Side-chain recognition between a nanobody and an addiction module component

The target is an addiction module component from Rhizobiaceae.

Target sequence: MSTNPLISEPVDDFVSRLEAMTDDELFVIMNDLEKASEAAKGGAAEEILARIALTESEIERRYPGRLLAPYRDWKQRQPLL

Starting nanobody, numbered sequentially rather than by an antibody scheme: EVQLVESGGGLVQPGGSLRLSCAASGFALFYYTMSWVRQAPGKGLEWIGRIDPFGRLDYNPSLQSLVTISRDNSKNTLYLQMNSLRAEDTATYYCARSEFPFSPELAYWGQGTTVTVSS

A model of the two together, with the target as the first chain:
């Protein structure tokens, strides 16, 4: 029983952690969630999507009206993935 | 490769109804926010509505009584039902996919299907 660490913690703790992250940490989490959503099935997929929505919301809170451009730009700078 | 192909357009009389389809390939449709957009001849783009990964719907208030968005995840297909059509609904209708699962930006577009409302 290997639990995806991106969804193993209670959602309230996850949200608090997002709020405390640096931009780089936040973008790593968003990227990891997107990759996990491509592989997930059933209930895990639904939970991953919920955490994606929360992470997108935190990025938007930090950078209102930018349509997640800071994350998009960060992704383009990554040598792998 | 991400592809979106609209179909179901054609000539319809005023007061009629039409259902448009958007067949998606290269991705699972339900993982992304999907939108319908139309463009009347000589006019700008007009957003119709969207459905997000959880199935939540959001419509252009001016059109919401005339249209219904749905999807069939087993066929990887998005639908637009239009009722009580008027000449002003003549347009090319596009489906589009968001760049990120819940983002509003429309990153991938189909070629469109043309609806003409004329007697």
């Amino acid at each position: 029983m290997s639990t995806n660490p991106l969804i193993s913690e209670p959602v309230d703790d996850f949200v608090s952690r997002l709020e405390a992250m640096t931009d780089d940490e936040l973008f790593v989490i968003m990227n990891d969630l997107e990759k996990a959503s491509e592989a997930a099935k059933g209930g895990a997929a639904e939970e991953i999507l919920a955490r994606i929505a929360l992470t997108e919301s935190e990025i938007e809170r930090r950078y209102p009206g930018r349509l997640l451009a800071p994350y998009r730009d960060w992704k383009q700078r990554q040598p792998l993935l | 490769e991400v592809q979106l192909v609209e179909s179901g357009g054609g000539l319809v009389q005023p007061g009629g109804s039409l259902r448009l389809s958007c067949a998606a390939s290269g991705f699972a449709l339900f993982y992304y926010t999907m939108s319908w957009v139309r463009q009347a001849p000589g006019k700008g783009l007009e957003w119709i509505g969207r459905i997000d990964p959880f199935g939540r719907l959001d419509y252009n208030p001016s059109l919401q009584s005339l249209v219904t968005i749905s999807r069939d995840n087993s066929k990887n297909t998005l639908y637009l039902q239009m009722n009580s059509l008027r000449a002003e609904d003549t347009a090319t209708y596009y489906c589009a996919r968001s760049e990120f699962p819940f983002s509003p930006e429309l990153a991938y577009w189909g070629q469109g299907t043309t609806v003409t409302v004329s007697s």

All structures and outcomes here are computed predictions, and none is a laboratory measurement.

Round 1. Y31I replaces a CDR1 tyrosine that hydrogen-bonds to the backbone of target Ser37 and Ala40 and rests against Ser37 and Leu49. The variant is predicted to bind more tightly and becomes the working design. Ile31 gives up the hydrogen bonds and lies against target Ser37 and Glu38, while binder Phe30 gains a contact with target Leu49 and binder Pro101 gains one with target Glu34. The smaller side chain may let its neighbours settle closer, repaying the lost bonds.

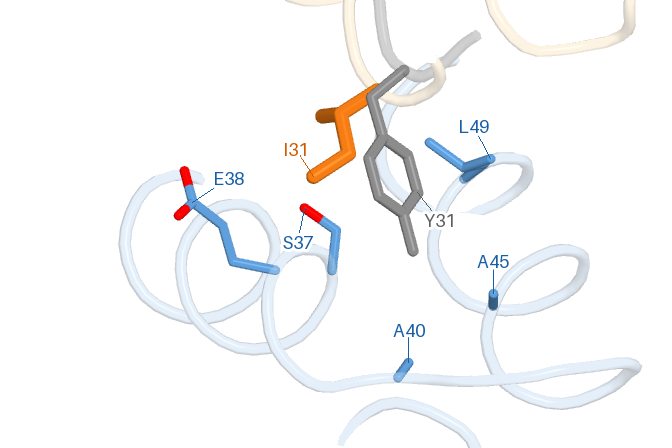
Y31I is shown with the old side chain in gray, the new one in orange, and target Ser37, Glu38, Ala40 and Leu49 in blue. These views use one predicted model apiece and draw its polar contacts as dashes; only those that persist from model to model count as bonds in the text.

Round 2. E99R+F100L alters two adjacent CDR3 residues: Glu99 forms a salt bridge with target Arg72, and Phe100 sits against target Leu68, Tyr71 and Arg72. The pair ranks far lower than the working design and is dropped. No reliable bound arrangement emerges, so new contacts cannot be assigned. Repulsion between two arginines and loss of the aromatic ring are both plausible causes, and this round cannot separate them.

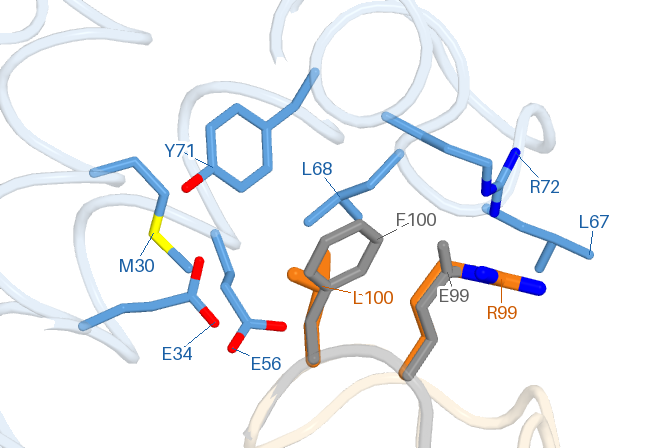
E99R+F100L is laid onto the earlier design's pose, near target Leu68, Tyr71 and Arg72.

Round 3. F100R changes only the phenylalanine that meets target Leu68, Tyr71 and Arg72, leaving binder Glu99 in place. Predicted binding is far weaker, and the nanobody cannot be placed on the target with confidence. A likely reason is that a flexible, charged chain is a poor substitute for a flat nonpolar ring, especially beside the positive charge of target Arg72.

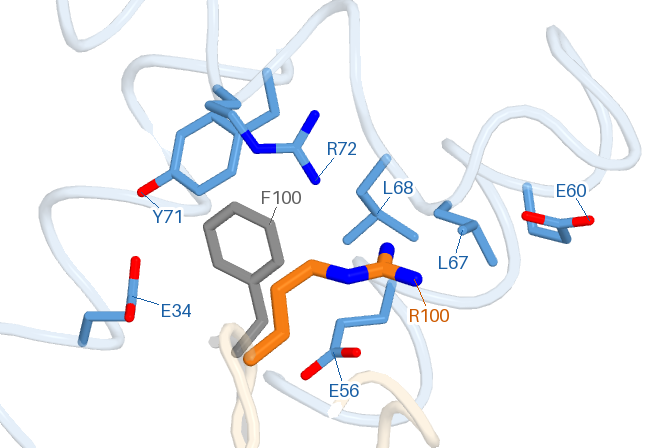
F100R is overlaid on the earlier pose, with target Glu34, Leu68, Tyr71 and Arg72.

Round 4. F100V offers the same patch of target Leu68, Tyr71 and Arg72 a small, branched hydrocarbon in place of the ring. This variant also ranks far lower, and its position on the target is uncertain. Nonpolar character alone appears insufficient, probably because valine is too short to span the residues that phenylalanine reaches.

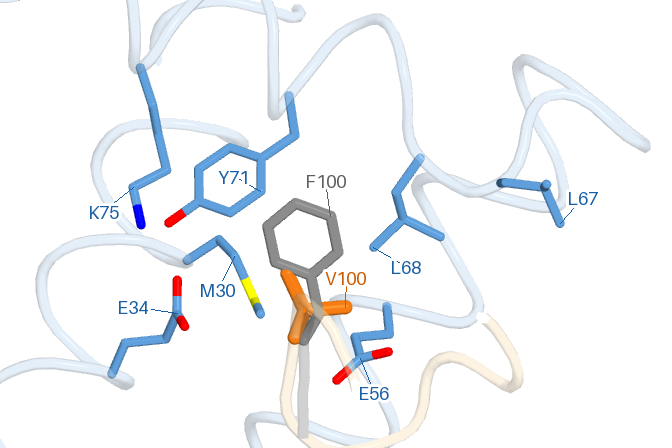
F100V is superimposed on the earlier pose, among target Leu67, Leu68, Tyr71 and Lys75.

Round 5. F100Y keeps the ring that lies against target Leu68, Tyr71 and Arg72 and adds a hydroxyl at its tip. The nanobody is predicted to bind far worse, with no dependable geometry to inspect. Since the mutation adds just one oxygen, the site may lack either the room for it or a hydrogen-bond partner to offset its removal from water.

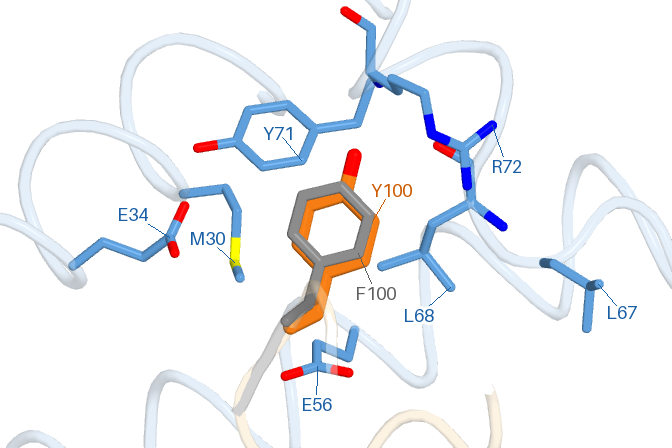
F100Y is laid onto the earlier pose, beside target Met30, Glu34, Leu68, Tyr71 and Arg72.

Round 6. P104D puts an aspartate in place of a CDR3 proline that only grazes target Leu67 in the working design. The mutation ranks lower, so the proline stays. Asp104 makes no lasting contact with the target. The lost contact seems too small to explain the result, and the proline may matter more for restricting the shape of the loop.

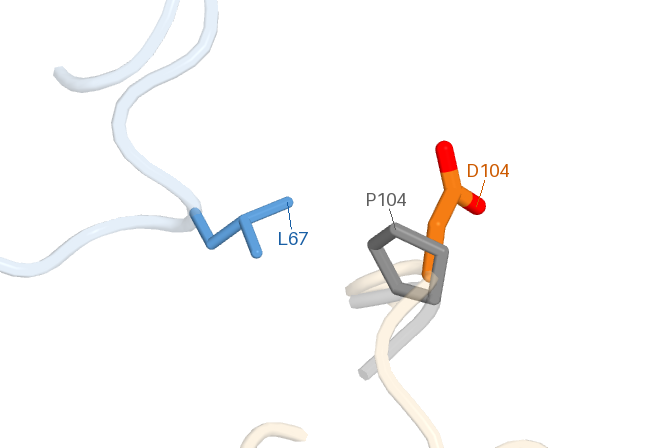
P104D is shown with target Leu67.

Round 7. P53V exchanges the CDR2 proline that leans on target Leu49 for a nonpolar residue of similar size. The variant is predicted to bind far more weakly, and no trustworthy complex results. Valine lacks the ring that ties proline's side chain to its backbone, so the cost may lie in the conformation of the loop, which also carries binder Phe54.

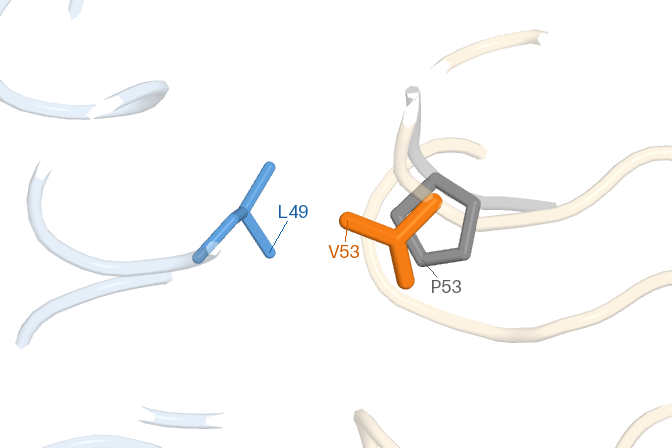
P53V is overlaid on the earlier pose, next to target Leu49.

Round 8. F102Y adds a hydroxyl to a CDR3 phenylalanine that lies along a target helix, touching Leu49, Ile52, Ala53 and Glu56, with a hydrogen bond from its backbone to Glu56. It ranks far below the working design, and its binding mode is unresolved. The original ring probably fits this largely nonpolar surface too closely to accept an extra polar atom.

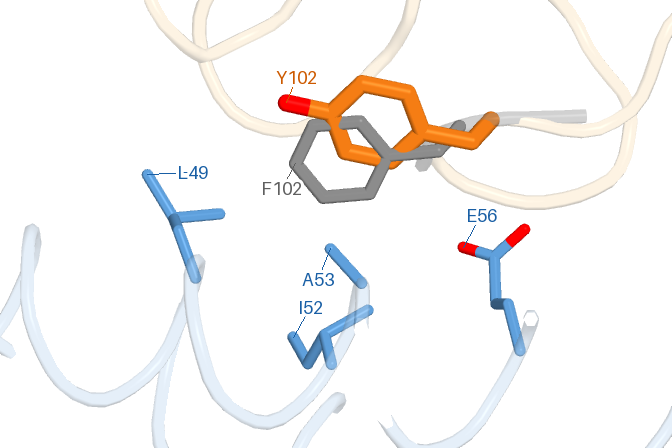
F102Y is superimposed on the earlier pose, with target Leu49, Ile52, Ala53 and Glu56.

Round 9. I31R returns to CDR1, where isoleucine touches target Ser37 and Glu38 without hydrogen bonding. The variant is predicted to bind better and takes over as the working design. Arg31 keeps both contacts and adds a hydrogen bond to target Ser37, although binder Pro101 loses touch with target Glu34. A long, positively charged donor plausibly suits this polar, acidic end of the helix, even though no salt bridge appears.

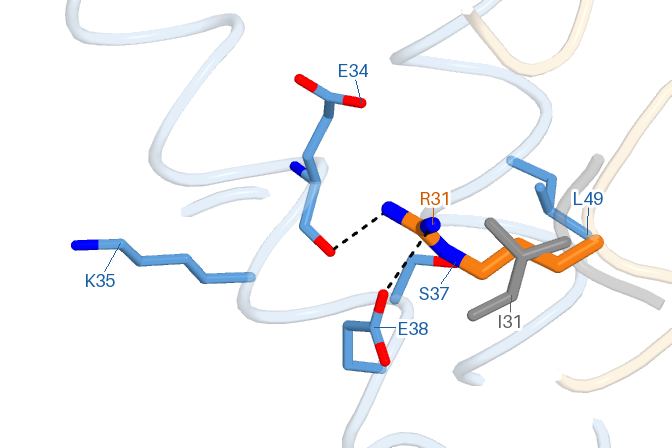
I31R is shown among target Glu34, Lys35, Ser37 and Glu38.

Round 10. A28I enlarges a CDR1 alanine that has no consistent contact with the target. The ranking is essentially unchanged, and the working design keeps alanine. Ile28 just brushes target Glu38, which suggests that this position lies at the rim, where extra hydrocarbon has little to engage.

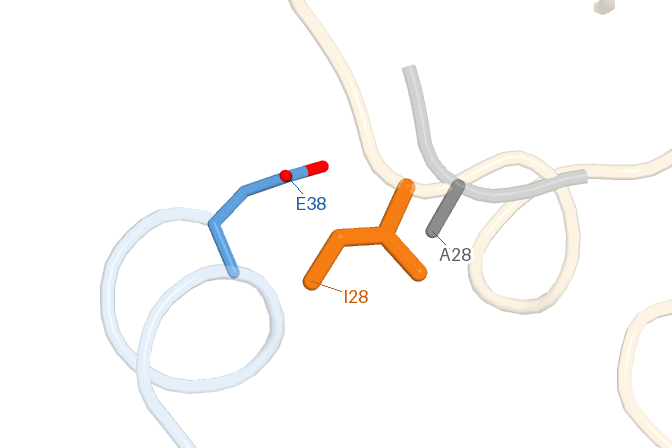
A28I is shown beside target Glu38.

Round 11. F100S substitutes a small polar residue for the ring that contacts target Leu68, Tyr71 and Arg72. Binding is predicted to be far worse, and the complex is too uncertain to yield contacts. Serine presumably leaves most of the patch uncovered. Together with the arginine, valine and tyrosine variants, it points to a need for both the shape and the nonpolar character of phenylalanine.

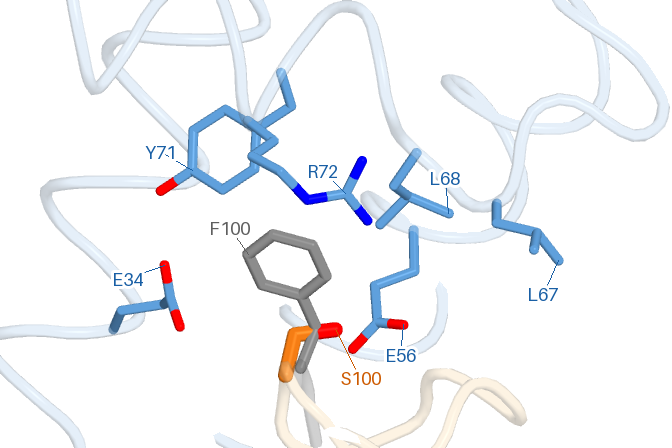
F100S is laid onto the earlier pose, near target Leu68, Tyr71 and Arg72.

Round 12. P101K replaces the proline between the two CDR3 phenylalanines, a residue that rests on target Ile52. The variant ranks lower and is set aside. Lys101 nevertheless forms a salt bridge with target Glu38, touches Leu49 and Ile52, and hydrogen-bonds through its backbone to Glu56. Farther along the loop, binder Ser103 gains a contact with target Leu68, while binder Glu105 loses its salt bridge to target Arg72. That loss, or a more flexible loop, may outweigh the gains, but the contacts alone do not account for the outcome.

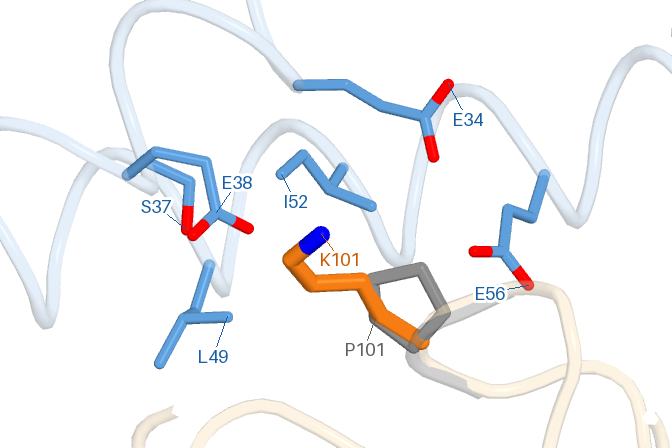
P101K is shown with target Glu38, Leu49, Ile52 and Glu56.

Round 13. R31Y+F54W changes two loops at once. Binder Arg31 hydrogen-bonds to target Ser37 and touches Ser37 and Glu38, while Phe54 in CDR2 covers target Leu49 and Ala50. The double mutant is predicted to bind far more weakly and has no well-defined placement. Tyr31 is compatible with an ordered interface in the starting design, so crowding by the larger tryptophan is a reasonable suspicion, although F54W is not tested alone.

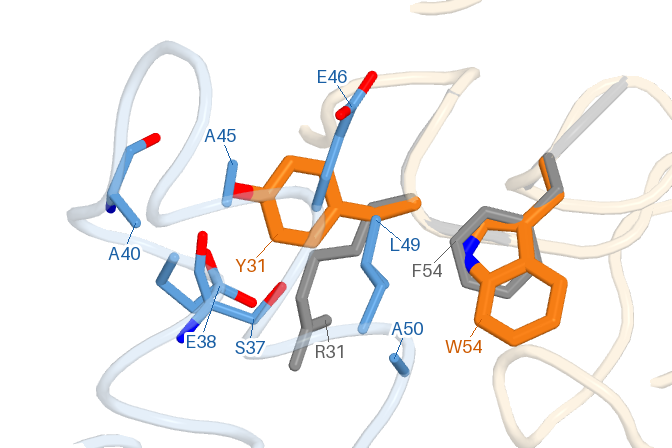
R31Y+F54W is overlaid on the earlier pose, with target Ser37, Glu38, Leu49 and Ala50.

Round 14. P53T introduces a branched, hydroxyl-bearing side chain where the CDR2 proline meets target Leu49. It ranks far lower, and its modelled contacts are unreliable. Polar threonine and nonpolar valine thus fare alike, which suggests that the trouble is something they share: the absence of the proline ring, or branching next to the backbone.

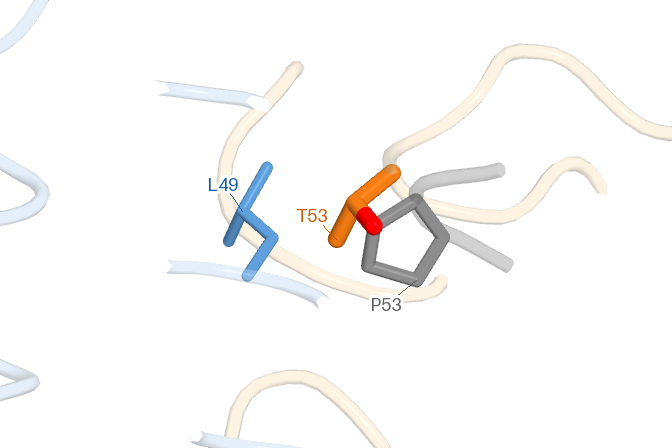
P53T is shown next to target Leu49.

Round 15. P101G removes the CDR3 side chain that contacts target Ile52. The nanobody is predicted to bind far worse, with no convincing docked structure. Glycine offers nothing to pack with and frees the backbone between binder Phe100 and Phe102. Lysine at this position still reaches target Ile52, which may explain its milder penalty.

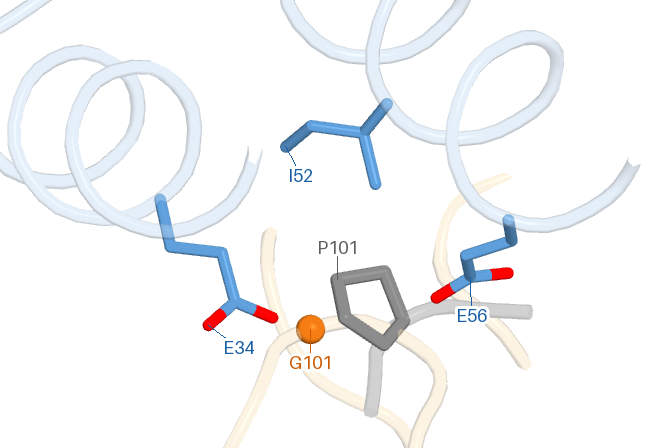
P101G is shown with target Glu34, Ile52 and Glu56.

Round 16. R31K+E99S replaces the CDR1 arginine that hydrogen-bonds to target Ser37 and lies against Ser37 and Glu38, along with the CDR3 glutamate that pairs with target Arg72. The combination ranks higher, and both mutations enter the working design. Lys31 hydrogen-bonds to the backbone of target Ser37 and Ala40, Ser99 makes only glancing contact with target Arg72, and binder Phe100 gains a contact with target Glu34. Lysine may suit the exposed carbonyls where the helix ends, and Glu99 may be dispensable because binder Glu105 still pairs with target Arg72. Neither mutation can be credited separately.

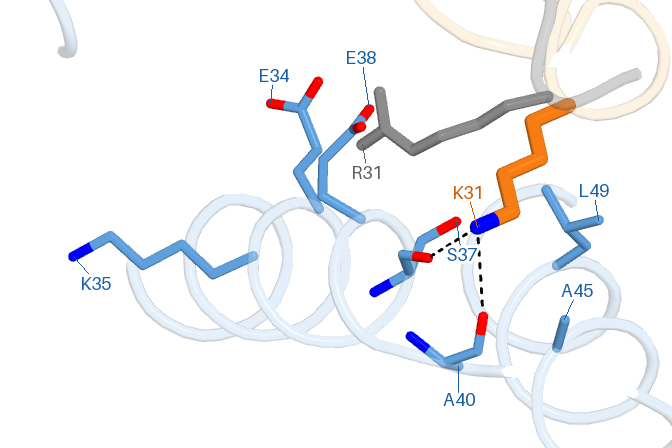
R31K is shown among target Ser37, Glu38, Ala40 and Ala45.

Round 17. F30S trades the CDR1 phenylalanine that lies against target Leu49 for serine. The variant is predicted to bind more weakly and is not kept. Ser30 has no persistent contact with the target, and binder Tyr32 loses a hydrogen bond to target Glu38. The ring probably both covers the leucine and helps hold the rest of CDR1 in position.

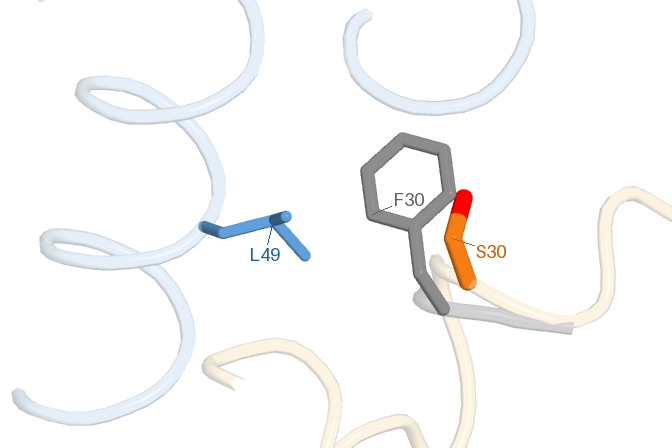
F30S is shown beside target Leu49.

The best design of the series is the working design from round 16. It differs from the starting nanobody by Y31K+E99S and is predicted to bind far more tightly, with a confidently modelled interface.

Final sequence: EVQLVESGGGLVQPGGSLRLSCAASGFALFKYTMSWVRQAPGKGLEWIGRIDPFGRLDYNPSLQSLVTISRDNSKNTLYLQMNSLRAEDTATYYCARSSFPFSPELAYWGQGTTVTVSS

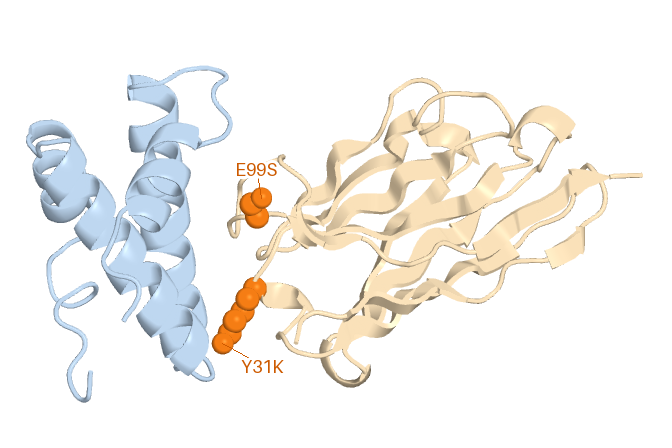
The whole final complex is shown with the target in pale blue, the binder in pale orange, and the side chains that differ from the start as orange spheres.

Against this target, the predictions favor a closely fitted nonpolar core built on two CDR3 phenylalanines. Binder Phe100 meets target Glu34, Leu68, Tyr71 and Arg72, and binder Phe102 lies along target Leu49, Ile52, Ala53 and Glu56. Even tyrosine is strongly disfavored at either position. Binder Phe30, Pro53 and Phe54 complete the cover around target Leu49, and proline is preferred to every replacement tried at binder positions 53, 101 and 104, probably in part because it shapes the loops.

Around that core, the predictions favor a few well-placed polar contacts. A long, positively charged donor at binder position 31 suits the helix end near target Ser37 and Ala40. Binder Tyr32 hydrogen-bonds to target Glu38, the backbone of binder Phe102 and Ser103 bonds to target Glu56, and binder Glu105 pairs with target Arg72. Binder position 99 can do without its acid, at least alongside Lys31. The changes to avoid are shrinking the core rings or making them polar, and replacing the loop prolines, even where the replacement offers a new salt bridge.